Student: The target is a MoaD/ThiS family protein from Candidatus Yanofskybacteria: METEKPKDRNPSTKELEHTVTIGGKPEKVSLEPGARLSDLLKKFLKTHPGLNLAGHSILLNSRLINHHEGELKENPILVQPSTVTIAPRLSGG

The starting binder is a nanobody: QVQLVESGGGLVQAGGSLRLSCAVSGRYAVIMSEGWFRQAPGKEREFVAGIDVVDDSTYVADSAKGRFTISRDNAKNSVYLQMDSLKPEDTALYYCAASLRAYRGIPTSPSQYKYWGQGTQVTVSS

Predicted complex (target, then binder):
């Protein structure tokens, strides 16, 4: 079974593929252009139940993004494929 | 800081309908779930309905299933509770709440929600 037109209504719209790394394990997360760091984190967290951002530092392209329990101090638009690292805050656990 | 403001409460006859709205501020917060709870006088706060912010999946408490519908408008940062076929036992103070933690399903315990509104009163007369 096939159709004469693709099922995609916007075939020229391209998602940006980002990478989120935790514990040395990179995962790809795709978002539409114009998405913000918070949108990336939401999509990533959806597949990682139990992950608590409050205990972690968030780095966007190696730059620390400060947050208080998931309330970000800045929330940039991701204008290009980006790398986010989620790392344990203070290894005194 | 995340703030939640409920509106749309009021007095309605049994069998009637109301639509509650919750304006959510704090686009810098990684909100994973939004929900509605209610508290009648002398009773504990109980879960009514919740929605996953990422995939819009929903869960409605048995007492409201088939009568209440939760929805979101992402562009307006708002969550709604459509309440149909209202009964006197639905009379309560209704709270909007938000959780910043991911759970496997929709969280239904008040302790799983970090941010709360001040509530909007719904009164259903017989």

Where do they meet?

Tutor: Numbering each chain sequentially, the site spans a helical face of the target (S38, L41, K42, L45, K46) and its loops around P49–L53 and E69–N75. The binder approaches with its three CDR loops and its N-terminus. All structures and binding changes here come from a model's assessment of each interface, not from measurement.

Student: What happens with A29K, V30L, I31L and A102V together?

Tutor: They are predicted to be very damaging. In CDR1, V30 nestles among target S38, L41, K42, L53 and L72, whereas leucine loses K42 and L53. In CDR3, V102 touches more of the target but gives up alanine's backbone hydrogen bond to target G50. No single substitution can be blamed, and the starting design stays.

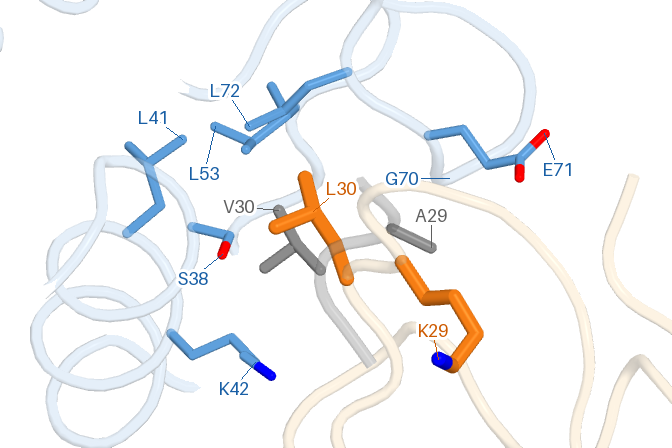
V30L and A29K near target S38, L41, K42, L53 and L72, with old side chains gray, new ones orange and target residues blue. Dashes in these pictures mark polar contacts in a single prediction; a bond that most other predictions lack is treated as absent in the text.

Student: And Y28F, R101G, A102R and Y115N?

Tutor: That variant ranks far better and becomes the best design so far. G101 gains a backbone hydrogen bond with target L53, while R102 takes over R101's contact with target N52, giving up alanine's contacts with L45 and G50. F28 keeps tyrosine's contacts, and position 115 remains peripheral. Glycine's flexibility may let CDR3 settle differently, though the substitutions aren't separated here.

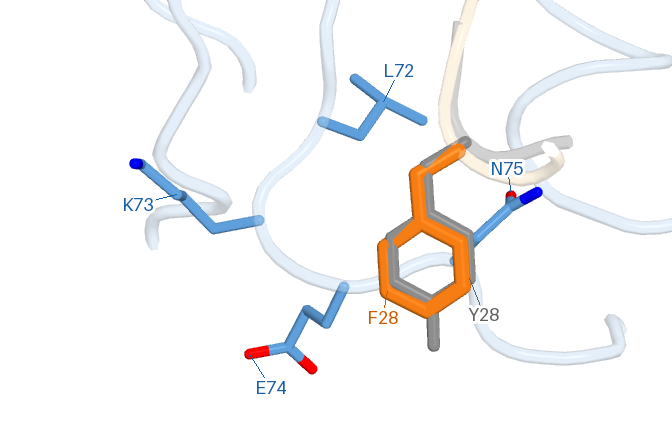
Y28F beside target L72, K73, E74 and N75.

Student: Building on that, what does V30N do?

Tutor: It is expected to hurt badly. The model can no longer place the binder with confidence. Valine sits against target L41, L53 and L72, a greasy patch where a polar amide would probably shed water without finding good partners.

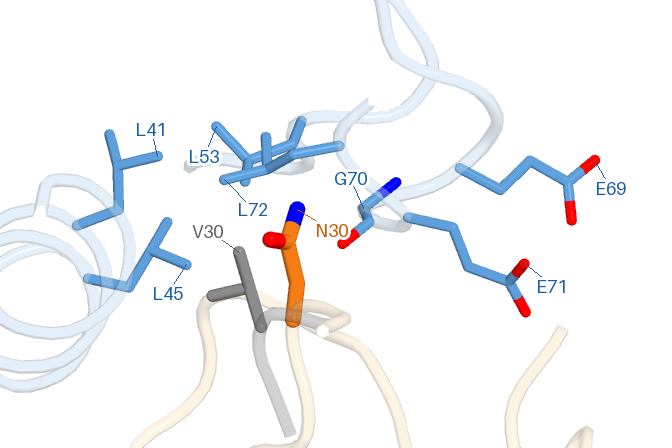
V30N laid onto the earlier pose, near target L41, L53 and L72.

Student: How about F28L, D52W, V53P and L100V?

Tutor: The set is predicted to be very harmful, leaving the binding arrangement uncertain. Tryptophan cannot preserve the salt bridge from CDR2's D52 to target K46, and proline may distort that loop. Contacts from binder F28 to target L72–N75 and from L100 to target E71 could also suffer.

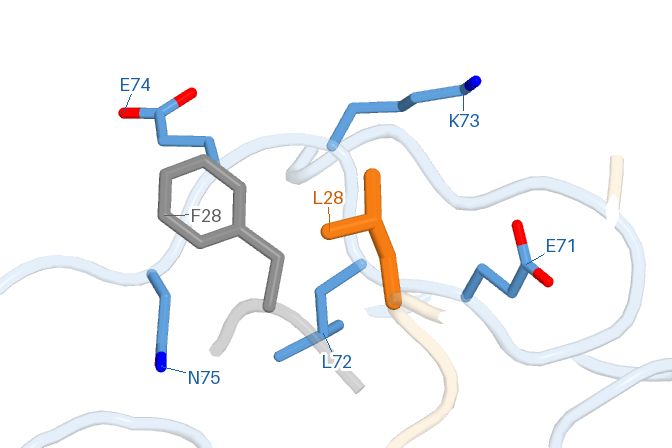
F28L beside target E71 through N75.

Student: What about V54Y?

Tutor: It ranks much worse. This CDR2 valine rests against target K42 and K46. Tyrosine trades K42 for K43, while binder V2 and F28 lose packing against target E71 and L72. The bulky ring may nudge the whole binder.

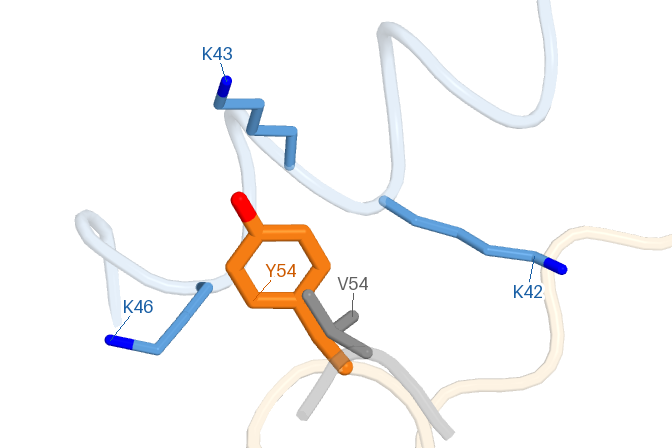
V54Y with target K42, K43 and K46.

Student: And Y103N, in CDR3?

Tutor: That is predicted to be severely damaging, and no reliable complex emerges. Tyrosine lies against target K46 and P49 and hydrogen-bonds to K46. Asparagine is probably too short to do the same.

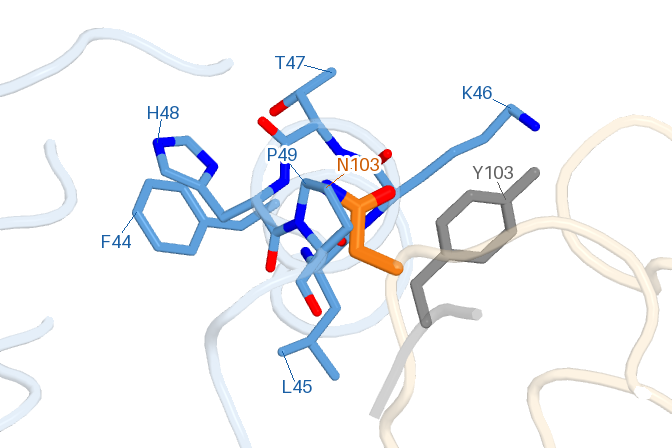
Y103N laid onto the earlier pose, near target L45, K46 and P49.

Student: Suppose F28W, V30L, L100I and Y103D come together?

Tutor: The variant ranks far worse, with no dependable placement. It removes Y103's ring from target K46 and P49 and enlarges V30 beside the target's leucines. Either could matter, as could the other substitutions.

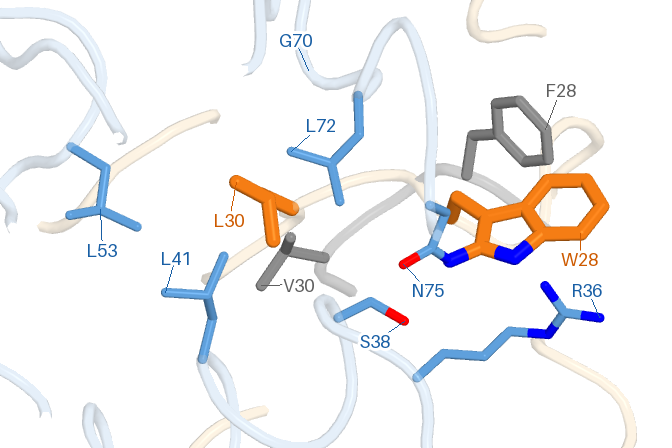
V30L and F28W near target S38, L41, L53, L72 and N75.

Student: What does L100F do alone?

Tutor: It is expected to hurt greatly, and the model settles on no convincing fit. This CDR3 leucine leans on target E71, where a rigid ring may lack room.

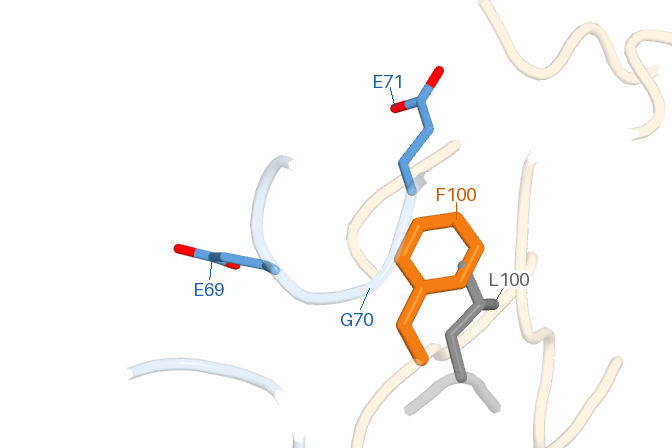
L100F with target E69, G70 and E71.

Student: And I31D?

Tutor: It is predicted to be very harmful, leaving the binder's position unresolved. Isoleucine only grazes target K42, so its contacts don't explain this. Perhaps it supports CDR1's shape.

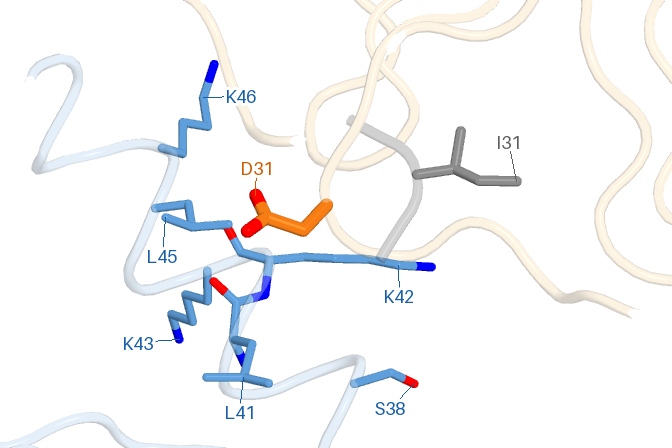
I31D laid onto the earlier pose, near target K42, L45 and K46.

Student: How does D52S fare?

Tutor: Far worse in the ranking, without a trustworthy complex. Neutral serine cannot replace aspartate's salt bridge to target K46, which suggests that this charge pairing matters.

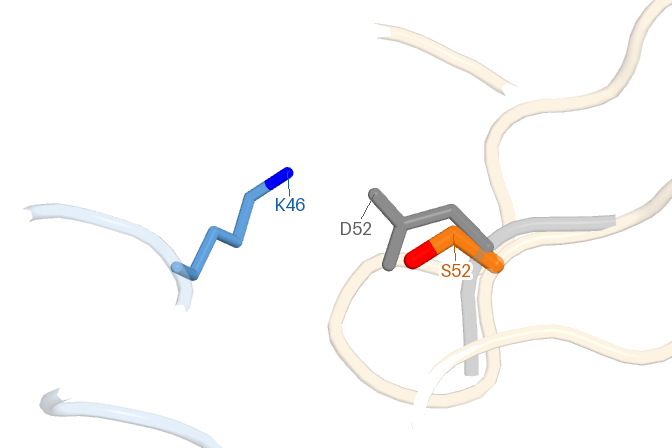
D52S laid onto the earlier pose, beside target K46.

Student: What about F28N?

Tutor: It is predicted to be advantageous, and this becomes the best design so far. Asparagine keeps the backbone hydrogen bond with target L72 and the packing against L72 and N75, but releases K73 and E74. Binder V2 gains a backbone hydrogen bond to target E71. Apparently this backbone pairing needs no aromatic ring.

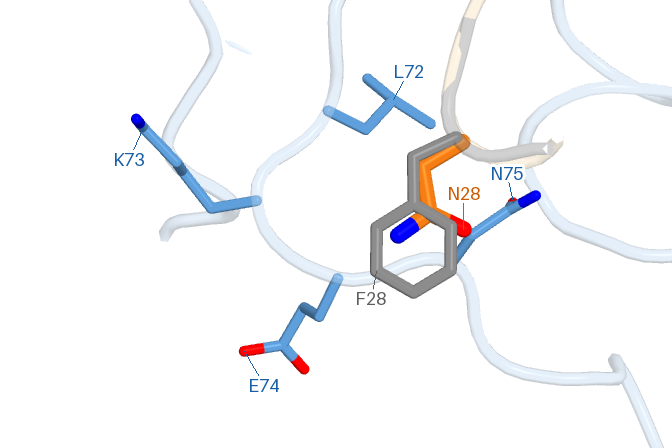
F28N beside target L72, K73, E74 and N75.

Student: With N28 in place, what does R27Y do?

Tutor: It ranks much worse. The backbone hydrogen bond from this CDR1 position to target N75 survives, but binder M32 and D55 lose packing against target K46. The effect seems indirect, and the local contacts don't account for it.

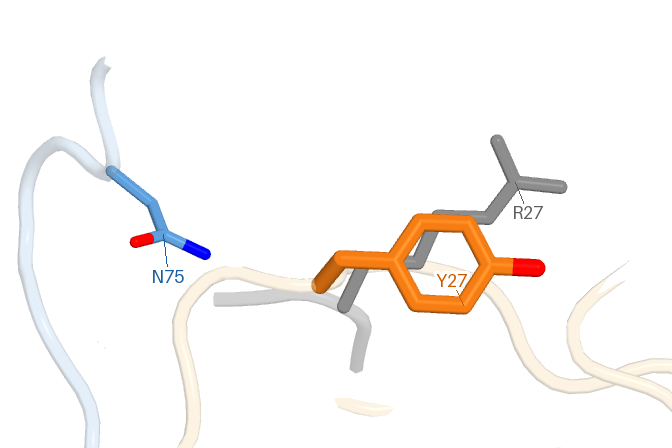
R27Y beside target N75.

Student: And L100K?

Tutor: That is predicted to be strongly damaging. Lysine exchanges leucine's packing against target E71 for a hydrogen bond to the backbone of target E69. Binder Q1 and R102 gain backbone bonds, but V2 loses its hold on target E71, and V30 loses target L72. The new bonds apparently don't repay the lost fit.

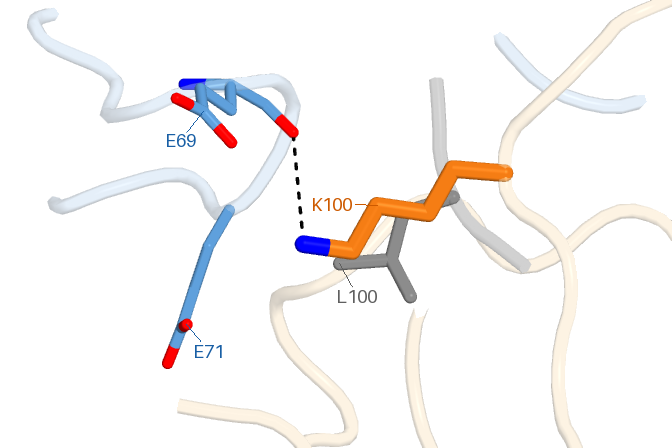
L100K with target E69 and E71.

Student: What happens with V54I?

Tutor: It is predicted to be tolerated, ranking about the same, so valine stays. Isoleucine still contacts target K42 and K46, although binder M32 and D55 lose packing against K46. A similar branched side chain seems to fit without adding anything.

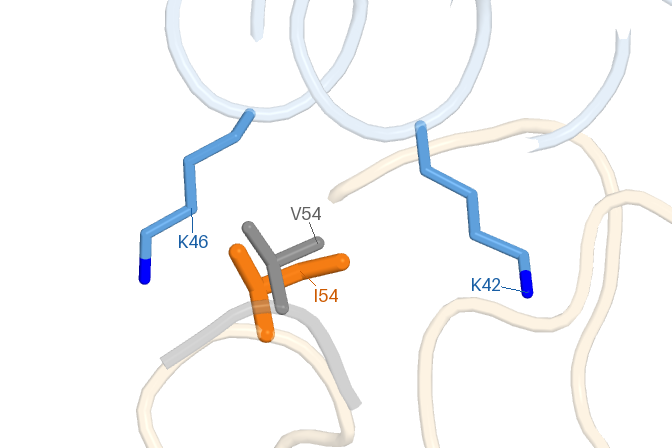
V54I with target K42 and K46.

Student: How about A29T, I31L, L100Y and G101L?

Tutor: Together they are expected to hurt severely, and the docking becomes uncertain. Binder A29 and L100 both touch target E71, and G101 bonds to target L53. Larger residues might crowd either spot, but their effects can't be separated here.

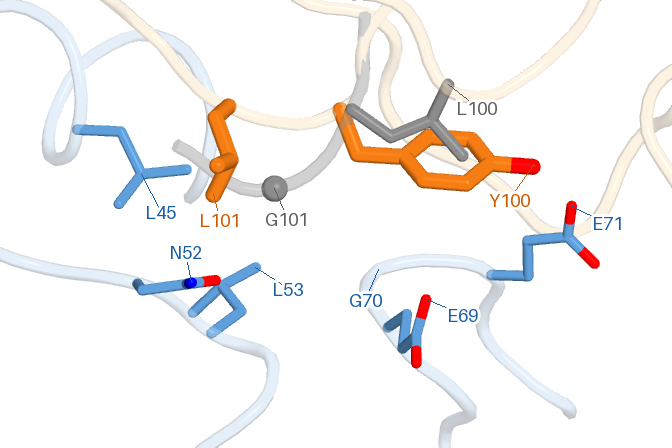
G101L and L100Y laid onto the earlier pose, near target N52, L53 and E71.

Student: And N28T, D55E, L100E and G101P?

Tutor: This variant ranks far worse, with no credible arrangement. Proline lacks the backbone NH that G101 may offer target L53, and E100 brings negative charge toward target E69 and E71. Lengthening D55 could also upset its salt bridge to target K46. All are only possible causes.

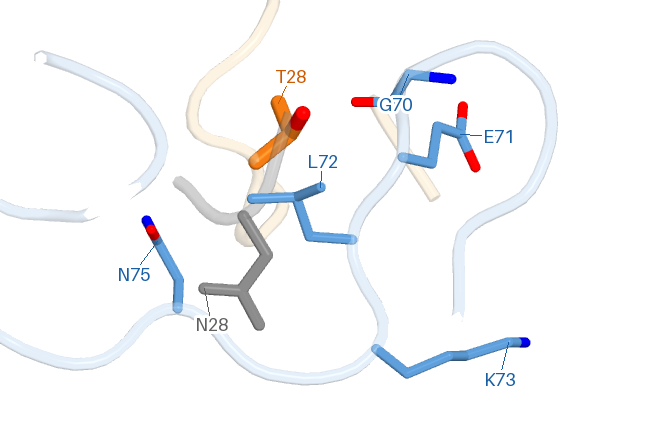
N28T laid onto the earlier pose, near target E71, L72 and N75.

Student: What about N28Y, M32L, R102A and N115Y?

Tutor: They are predicted to be very harmful. Y28 and A102 recover their starting contacts, but position 102 leaves target N52. In CDR1, L32 keeps target K42 and L45 while losing methionine's reach to K46. Binder V2 and R27 lose backbone hydrogen bonds too, so the cost may be shared.

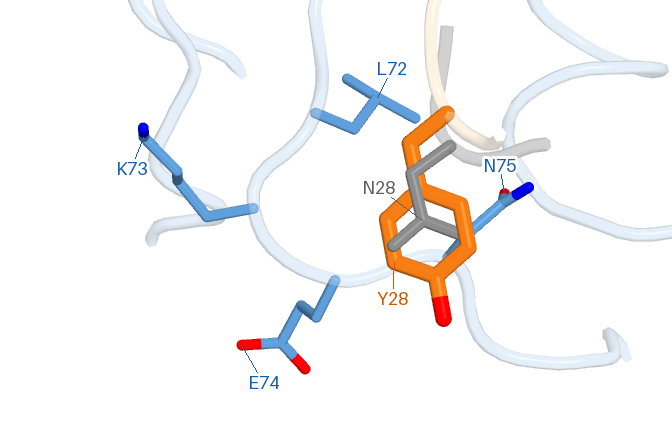
N28Y beside target L72, K73, E74 and N75.

Student: What does G101A do?

Tutor: It is expected to hurt a great deal, and the model loses confidence in the complex. Glycine's backbone bond with target L53 may require a close approach or a conformation that even a methyl group hinders.

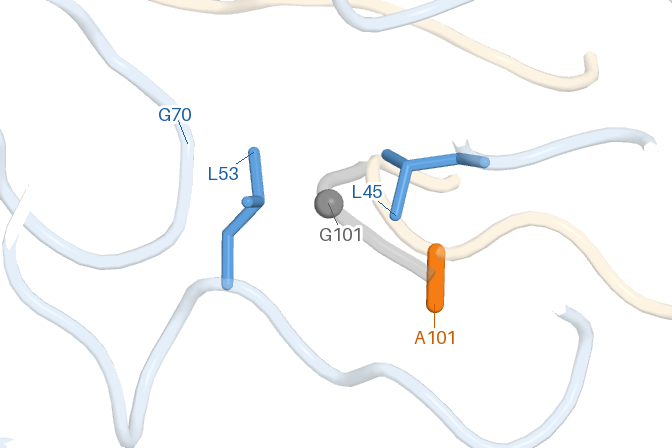
G101A laid onto the earlier pose, near target L45, L53 and G70.

Student: And L100Y by itself?

Tutor: It ranks far worse and cannot be placed reliably. As with phenylalanine, a ring seems a poor replacement for leucine against target E71.

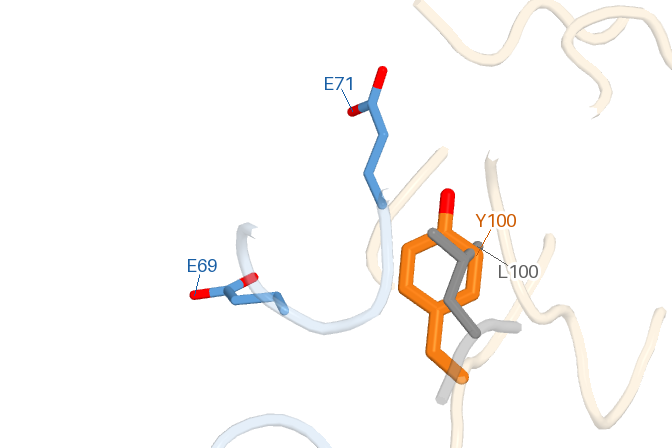
L100Y with target E69 and E71.

Student: Which design is best overall?

Tutor: The one carrying Y28N, R101G, A102R and Y115N relative to the start. It ranks far better than the starting design, and its predicted interface is confident: QVQLVESGGGLVQAGGSLRLSCAVSGRNAVIMSEGWFRQAPGKEREFVAGIDVVDDSTYVADSAKGRFTISRDNAKNSVYLQMDSLKPEDTALYYCAASLGRYRGIPTSPSQYKNWGQGTQVTVSS

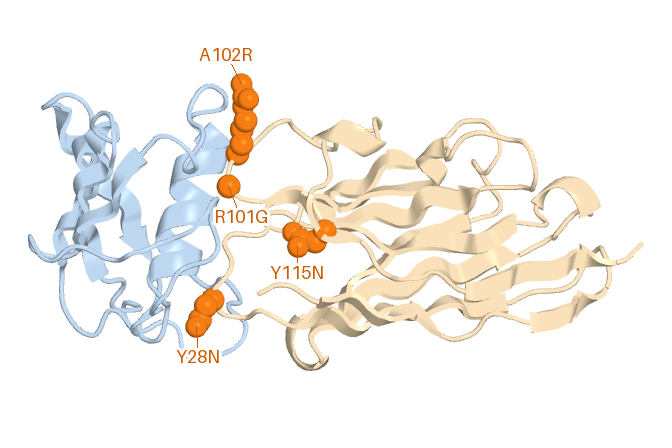
The final complex, with the target pale blue, the binder pale orange and side chains that differ from the start as orange spheres.

Student: So what does this target want from a binder?

Tutor: The predictions favor a compact hydrophobic V30 among the target's leucines, and a cluster around target K46: acidic D52 and D55, aromatic Y103, flexible M32, and valine or isoleucine at 54. They also favor backbone pairing with the target's loops, through binder N28, V30 and G101, with leucine at 100 against target E71 and R27 and I31 retained.

They argue against a polar residue at binder position 30, rings at 54 or 100, lysine at 100, any side chain at 101, and losing the charge at 52 or the ring at 103.